# Reshaping a helical minibinder against an NADPH-dependent FMN reductase

The target is an NADPH-dependent FMN reductase family protein from the Terrabacteria group: MSKLNIGIILGSTRDGRVSPQVGEWVKKIADARGDANYEIVDIADYKLPLLGEADASEQAAKWNEKLNSLDGFVFIVQEYNHSITGALKNALDYAREAWNNKAAGIVSYGSVGGARAAEHLRGILGELSVADVRVHVALSLFTDFENYSVFKPADLHLTNLNGMLDQVLAWSGALKTLR

The starting binder is a 75-residue miniprotein: MEITPEQLAEIRYESEDILKVENDDPEVQRLKQKVREAYAALEAVPEGGEEFEERFLATVRALVELSAYLVYLKH

Modelled complex:
Amino acid sequence: MSKLNIGIILGSTRDGRVSPQVGEWVKKIADARGDANYEIVDIADYKLPLLGEADASEQAAKWNEKLNSLDGFVFIVQEYNHSITGALKNALDYAREAWNNKAAGIVSYGSVGGARAAEHLRGILGELSVADVRVHVALSLFTDFENYSVFKPADLHLTNLNGMLDQVLAWSGALKTLR
Amino acid sequence: MEITPEQLAEIRYESEDILKVENDDPEVQRLKQKVREAYAALEAVPEGGEEFEERFLATVRALVELSAYLVYLKH
């Protein structure tokens, strides 16, 4: 029985974004568990133009190929104007079947934890037939970062992060039997 | 840490807004009380300095805890 492949999806693409630091923290903690293959999936690397505005067949094919290689996800989500980023929404819209029958966890961040972005993402994941797990990690730009730019997470987040990953693996493993 | 007027205004708004949520769940009520207490303690000190910063961060933590719990309840 092979280990599950879990993609840690970075949900922002702008210059100065902090999502890579959050993603690396998740990967560090996750790798130490020894229970799955965890991979950073940076949507910025796929250079997806706004859907419908250019011929993006090659970019879409590479994006879908990557998603098809994954059994579950961890979304690193910045709250932006009450919701997820436009870049993340665009990446979600570039695939359909590659999302299906997989589980996901949400690590959100914003001034007060990014809860609204997390809630909006749960609705989108429902449309994509992704089982979003109930345990959620909410990070604050004030309490978990120095100078709004250097990620310094409080230790209290480790309980929720590990609980979330337990659920993602359990649900993704069960859902894999449908694929 | 330097807390800008815009950041303080954001946290003030978030505190006032989240406390309007009506929910009879006992844990929501407990967490709302934590927000009320942290925010009142923040308002009780002059802006600037170490005590203000500590109370500002305590308010943020209370807001994060309540908002995350509300998402948990909906799911």
């Amino acid at each position: 029985m092979s280990k599950l492949n879990i993609g840690i999806i970075l949900g922002s693409t702008r210059d100065g974004r902090v999502s890579p630091q959050v993603g690396e923290w998740v990967k560090k903690i996750a790798d130490a568990r020894g229970d799955a293959n965890y991979e950073i999936v940076d949507i910025a690397d796929y250079k997806l133009p706004l859907l419908g505005e250019a011929d993006a067949s090659e970019q879409a094919a590479k994006w879908n190929e990557k998603l098809n290689s994954l059994d579950g996800f961890v979304f690193i989500v910045q709250e932006y104007n009450h919701s997820i980023t436009g870049a993340l929404k665009n990446a979600l819209d570039y695939a359909r079947e590659a999302w299906n029958n997989k589980a996901a966890g949400i690590v959100s961040y914003g001034s007060v934890g990014g809860a609204r972005a997390a809630e909006h993402l749960r609705g989108i994941l429902g449309e994509l037939s992704v089982a979003d797990v109930r345990v959620h990690v909410a990070l604050s730009l004030f309490t978990d970062f120095e100078n709004y730019s250097v990620f310094k997470p409080a230790d209290l987040h480790l309980t929720n992060l590990n609980g979330m990953l337990d659920q993602v693996l359990a649900w993704s493993g069960a859902l894999k039997t449908l694929r | 840490m330097e807390i800008t007027p815009e950041q303080l205004a954001e946290i003030r708004y978030e505190s006032e807004d989240i406390l309007k949520v009506e929910n009879d769940d006992p844990e929501v009520q407990r967490l709302k009380q934590k927000v009320r207490e942290a925010y009142a303690a923040l308002e009780a000190v002059p802006e600037g300095g170490e005590e203000f910063e500590e109370r500002f961060l305590a308010t943020v933590r209370a807001l994060v805890e309540l908002s995350a719990y509300l998402v948990y309840l909906k799911h």

The site runs from the target's Ser111–Gly113 loop, past a helix bearing Ala115, Arg116, Glu119 and Arg122, to Asp132 and Arg134. On its other side lies a loop presenting Phe142, Thr143 and Tyr148. The binder meets this surface with its first and third helices and its terminal His75.

Nothing here was measured: every structure is a prediction, and every outcome is inferred from those predictions. Each mutant is made from the best design so far, the incumbent, and compared with it.

## 1. R61E

R61E leaves the calculation essentially indifferent, and the incumbent stays. Binder Arg61, on helix 3, only grazes target Thr143, and glutamate does the same. Since reversing the charge matters so little, this position probably sits at the margin of the interface.

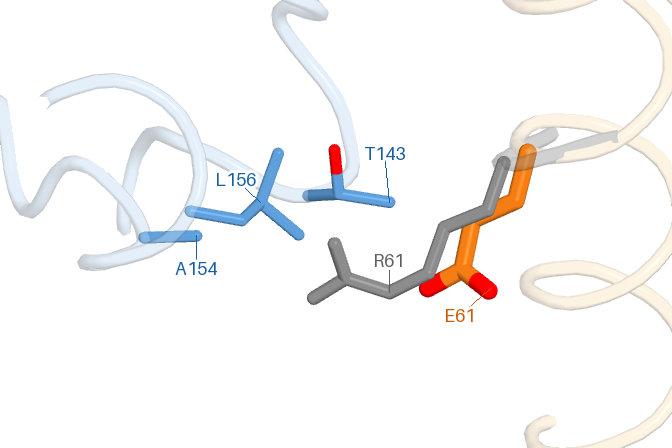
R61E near target Thr143, Ala154 and Leu156, with the old side chain gray, the new one orange and target residues blue. Dashes in these pictures mark polar contacts in a single prediction; the text goes by what most predictions agree on, which may be fewer bonds.

## 2. V64A + L73Y

The calculation strongly disfavors V64A + L73Y. In the incumbent, binder Val64 nestles against target Val112, Gly113 and Ala138, while Leu73 just brushes Arg134. The mutant cannot be placed reliably, so there are no new contacts to read. Alanine may leave a gap in the middle of the interface, but the bulkier tyrosine could also be responsible.

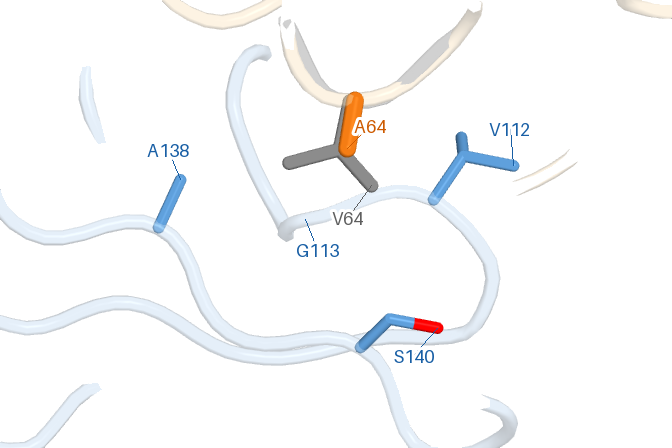
V64A laid onto the earlier design's pose, with target Val112, Gly113, Ala138 and Ser140.

## 3. F56K + V64I

F56K + V64I is also heavily disfavored, and its position on the target is uncertain. Lysine replaces the binder ring that leans on target Phe142, putting a charge at a hydrophobic contact. Isoleucine adds a carbon where Val64 already lies against the target loop. Either could do harm, and the pair does not separate them.

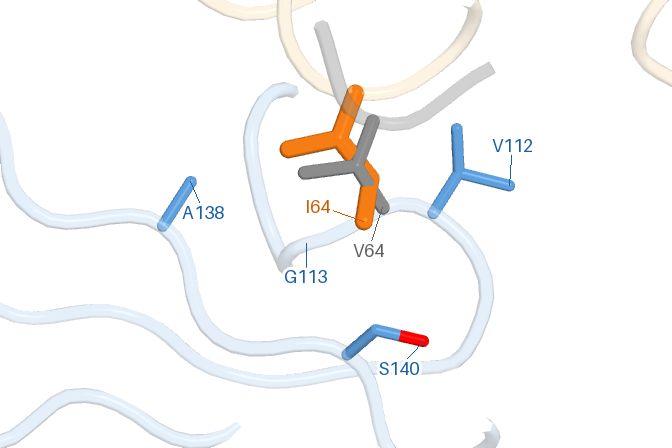
V64I beside target Val112, Gly113, Ala138 and Ser140.

## 4. R61K + H75F

With R61K + H75F, the calculation turns sharply against the design. Binder His75 normally rests against target Arg122, Asp132 and Arg134 and hydrogen-bonds to the Asp132 backbone. Phenylalanine keeps a ring but has no polar atoms on it, and no dependable binding mode emerges. Position 61 tolerated glutamate, so I suspect the histidine's loss, although lysine is not cleared.

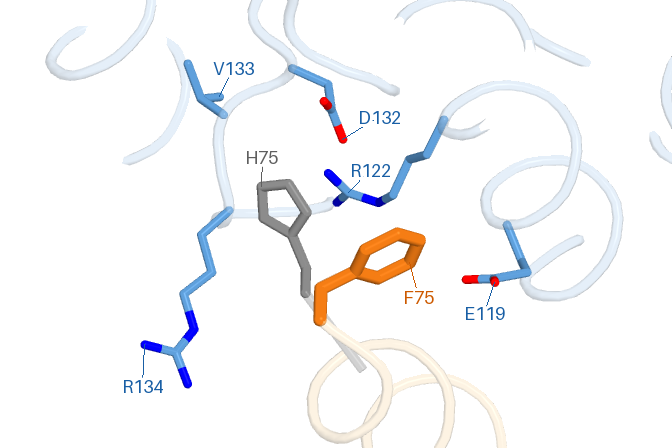
H75F among target Glu119, Arg122, Asp132, Val133 and Arg134.

## 5. Y72F

Y72F is neither favored nor disfavored, so it is not kept. Like the tyrosine, binder Phe72 lies against target Arg134 and hydrogen-bonds to it through its own backbone. The hydroxyl appears dispensable.

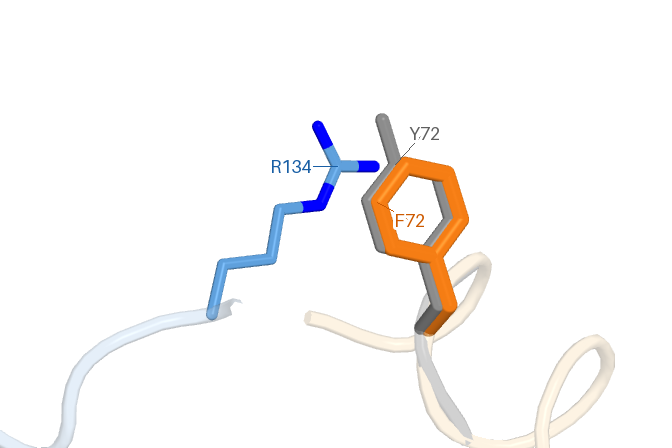
Y72F next to target Arg134.

## 6. E10F + Y72H

E10F + Y72H is disfavored by the calculation. Phenylalanine cannot make binder Glu10's hydrogen bond to target Ser111, and histidine offers Arg134 a smaller, more polar ring. With the mutant's placement unresolved, both remain plausible causes.

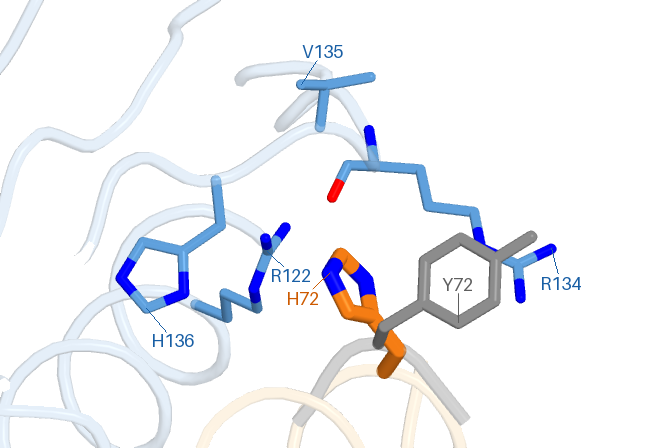
Y72H with target Arg122, Arg134, Val135 and His136.

## 7. R61K + H75E

R61K + H75E comes out strongly disfavored. A glutamate at the binder's end might seem suited to target Arg122 and Arg134, but it would also approach Asp132, and it gives up the histidine ring. The model finds no convincing arrangement. Again, the accompanying lysine prevents a clean assignment.

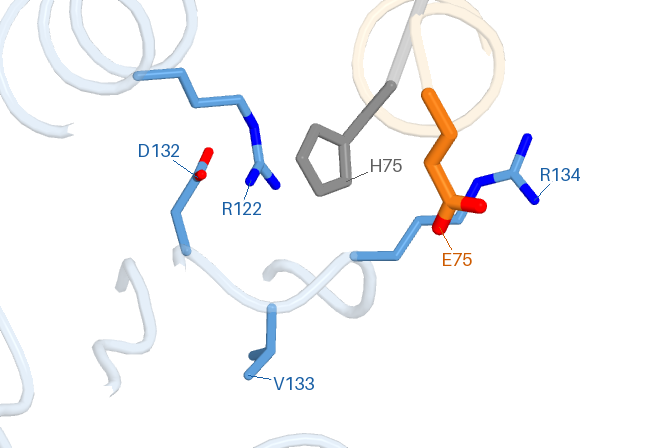
H75E laid onto the earlier design's pose, with target Arg122, Asp132, Val133 and Arg134.

## 8. H75L

On its own, H75L is disfavored, and the binder again lacks a well-defined placement. This isolates position 75. Considering leucine alongside phenylalanine and glutamate, I infer that this charged corner of the target prefers histidine's combination of a flat ring and hydrogen-bonding nitrogens.

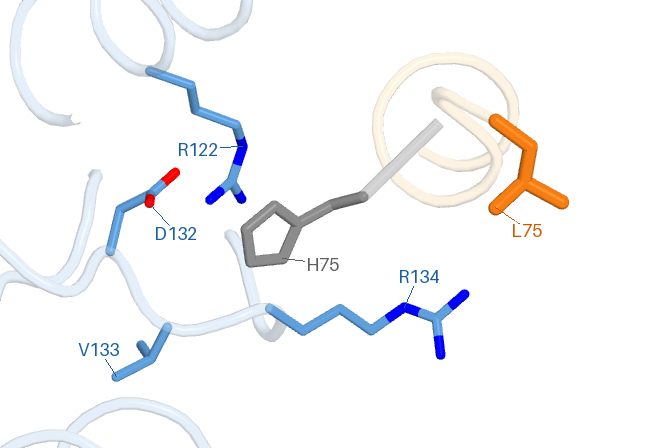
H75L laid onto the earlier design's pose, with target Arg122, Asp132, Val133 and Arg134.

## 9. Q7H + D17E

The calculation favors Q7H + D17E, which becomes the incumbent. Binder His7, on helix 1, keeps the glutamine's contact with target Phe142 and Tyr148 but drops its hydrogen bond to Tyr148. Meanwhile the binder's N-terminus engages Tyr148, with Met1 lying against it and Glu2 making a backbone hydrogen bond.

A ring may suit these aromatic neighbors. Position 17 has no consistent target contact before or after, but glutamate could help by stabilizing the helix, so the credit stays with the pair.

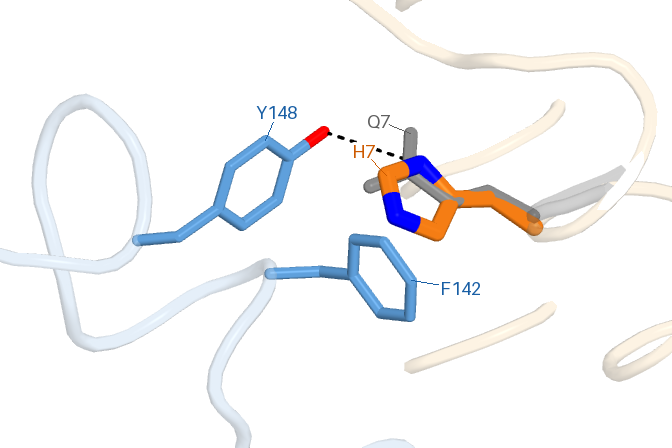
Q7H against target Phe142 and Tyr148.

## 10. H7E + L73F

H7E + L73F is disfavored by a wide margin, and the predicted complex becomes unreliable. Glutamate replaces the binder's ring with a negative charge beside target Phe142 and Tyr148, probably a poor match. However, an aromatic at binder position 73 also appeared in mutant 2 and could contribute to both losses.

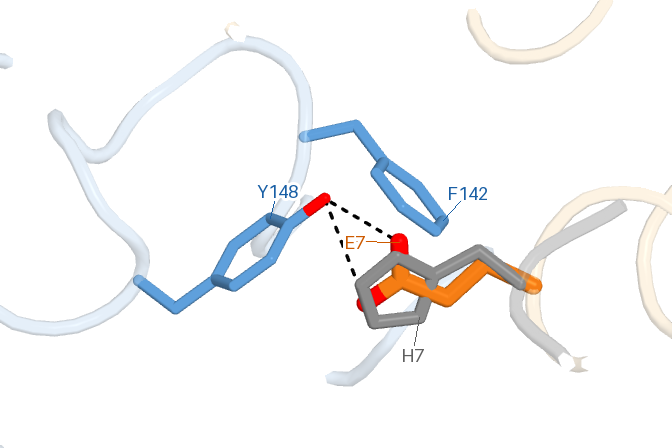
H7E beside target Phe142 and Tyr148.

## 11. F56L + V60N

The calculation weighs heavily against F56L + V60N. Binder Phe56 and Val60 both cover target Phe142, with Val60 also touching Thr143. Leucine shrinks that cover, and asparagine brings a polar amide into it. No trustworthy pose remains, consistent with a patch that needs close nonpolar packing, though the individual costs are unknown.

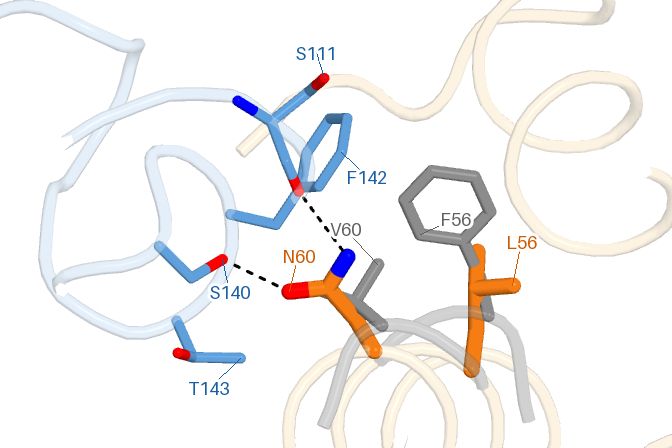
V60N and F56L with target Ser111, Ser140, Phe142 and Thr143.

## 12. I18W + E65A

I18W + E65A is favored by the calculation, and both substitutions carry forward. Binder Ile18 had no persistent contact with the target, whereas tryptophan reaches Ala115 and Arg116. Its broad ring is well suited to covering a methyl group and an arginine side chain. That added surface is the likeliest explanation, but Ala65, which like Glu65 makes no regular contact, may help indirectly.

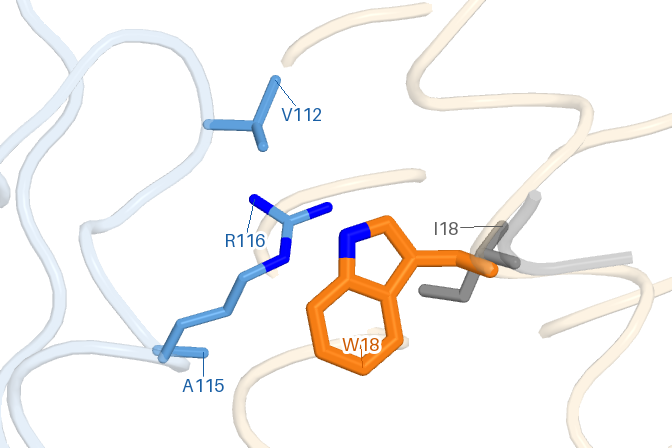
I18W with target Val112, Ala115 and Arg116.

## 13. M1Q + Y72W

M1Q + Y72W is favored and takes over as incumbent. Binder Met1 lay against target Phe142 and Tyr148; glutamine stays against Tyr148 and adds hydrogen bonds to the backbone of Phe142 and Asn147. Trp72 preserves both the packing and the backbone hydrogen bond with target Arg134, and binder Glu10 now also nestles against Ser111. The gain could come from the new polar contacts, the larger ring, or both.

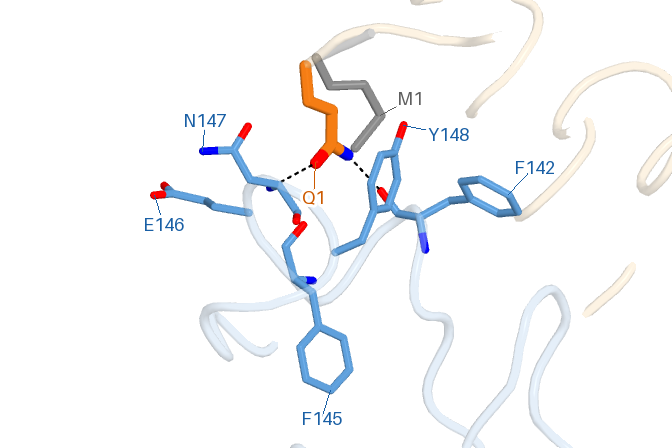
M1Q with target Phe142, Phe145, Glu146, Asn147 and Tyr148.

## 14. L73D

The calculation disfavors L73D. Although target Arg134 is nearby, the binder's aspartate forms no salt bridge and loses even leucine's faint contact. Binder Trp72 loses its backbone hydrogen bond to Arg134, and Gln1 and Glu10 lose their packing with Tyr148 and Ser111.

Added contacts, from binder Val64 to Gly113 and Ala138 and from Val71 to Glu119, do not compensate. Leucine may help hold the end of helix 3 in shape, which would also fit the losses in mutants carrying tyrosine or phenylalanine here.

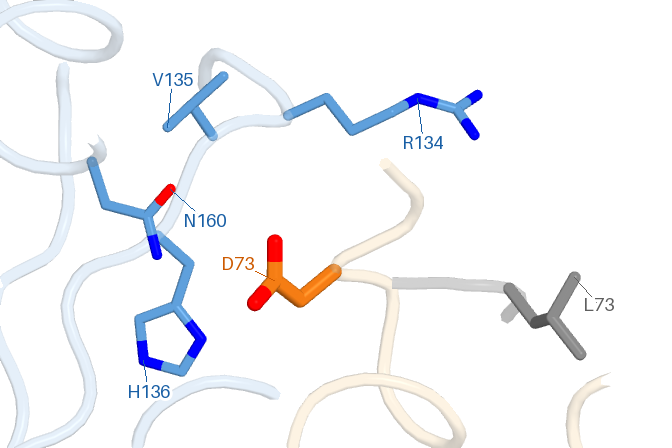
L73D, with the old binder laid onto the new pose, near target Arg134, Val135, His136 and Asn160.

## 15. V71L

V71L is favored by the calculation and is adopted. Binder Val71 touched only target Ala115; leucine keeps that contact and extends to Glu119, Arg122 and His136. Binder His75 also gains a further hydrogen bond to Asp132. The longer side chain seems to fill space valine could not reach, using the nonpolar portions of charged residues as a packing surface.

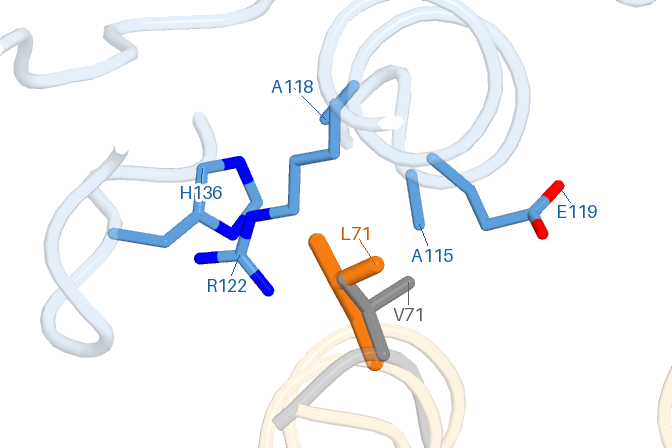
V71L among target Ala115, Ala118, Glu119, Arg122 and His136.

## 16. E14S + L57M

E14S + L57M is disfavored, leaving the incumbent in place. Binder Glu14 forms a salt bridge with target Arg116 and lies against Val112, though it is also close to the like-charged Glu79. Serine removes that repulsion but loses the bridge and scarcely reaches Val112. Binder Met57 adds Thr143 to leucine's contact with Phe142, while Leu71 loses touch with Arg122. The salt bridge probably outweighs the repulsion, though methionine may share the blame.

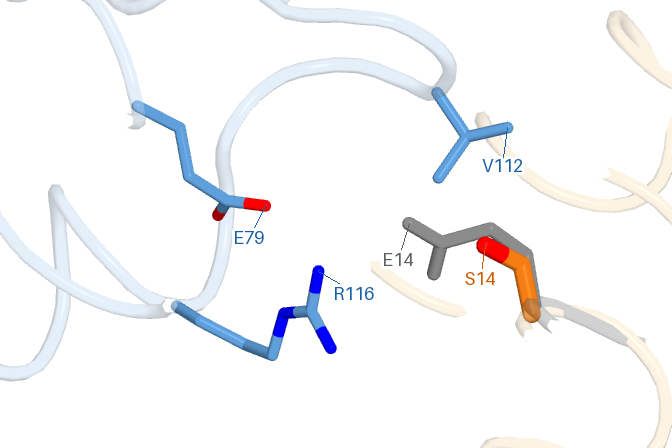
E14S with target Glu79, Val112 and Arg116.

## The final design

The overall best is mutant 15: QEITPEHLAEIRYESEEWLKVENDDPEVQRLKQKVREAYAALEAVPEGGEEFEERFLATVRALVALSAYLLWLKH

It carries M1Q + Q7H + D17E + I18W + E65A + V71L + Y72W. The calculation favors it strongly over the start and predicts its interface with confidence. In this model, binder Gln1 simply rests against target Asn147, so its earlier hydrogen bonds should not be relied on.

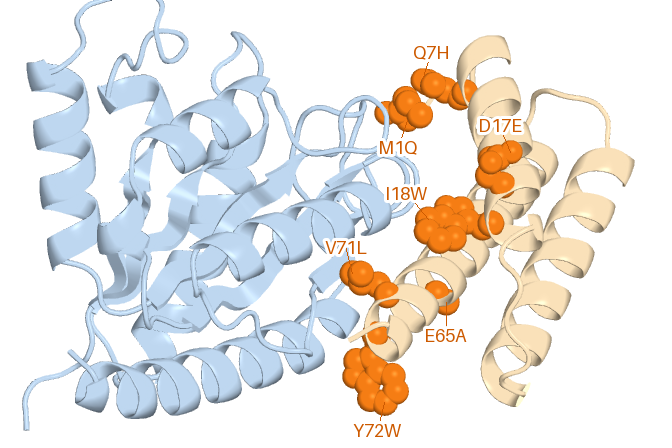
The final complex, with the target pale blue, the binder pale orange and side chains that differ from the start as orange spheres.

## What this target wants

The predictions favor a hydrophobic cover for target Phe142, supplied by binder Ile11, Phe56, Leu57 and Val60, with His7 bridging to Tyr148. At target Val112, they favor retaining Leu63 and Val64, along with Ser67's hydrogen bond to the backbone. Larger side chains are accommodated around target Ala115: leucine at binder position 71 and, on paired evidence, tryptophan at 18.

The polar contacts in the favored model are binder Glu10 to Ser111, Glu14 to Arg116, Lys74 to Glu119 and His75 to Asp132. A large aromatic at position 72 suits target Arg134.

The clearest things to avoid, each disfavored as a single substitution, are leucine in place of His75 and aspartate in place of Leu73. Paired substitutions also argue against charged or polar replacements at 56 and 60, an acid at 7, resizing Val64, and removing the carboxylates at 10 and 14.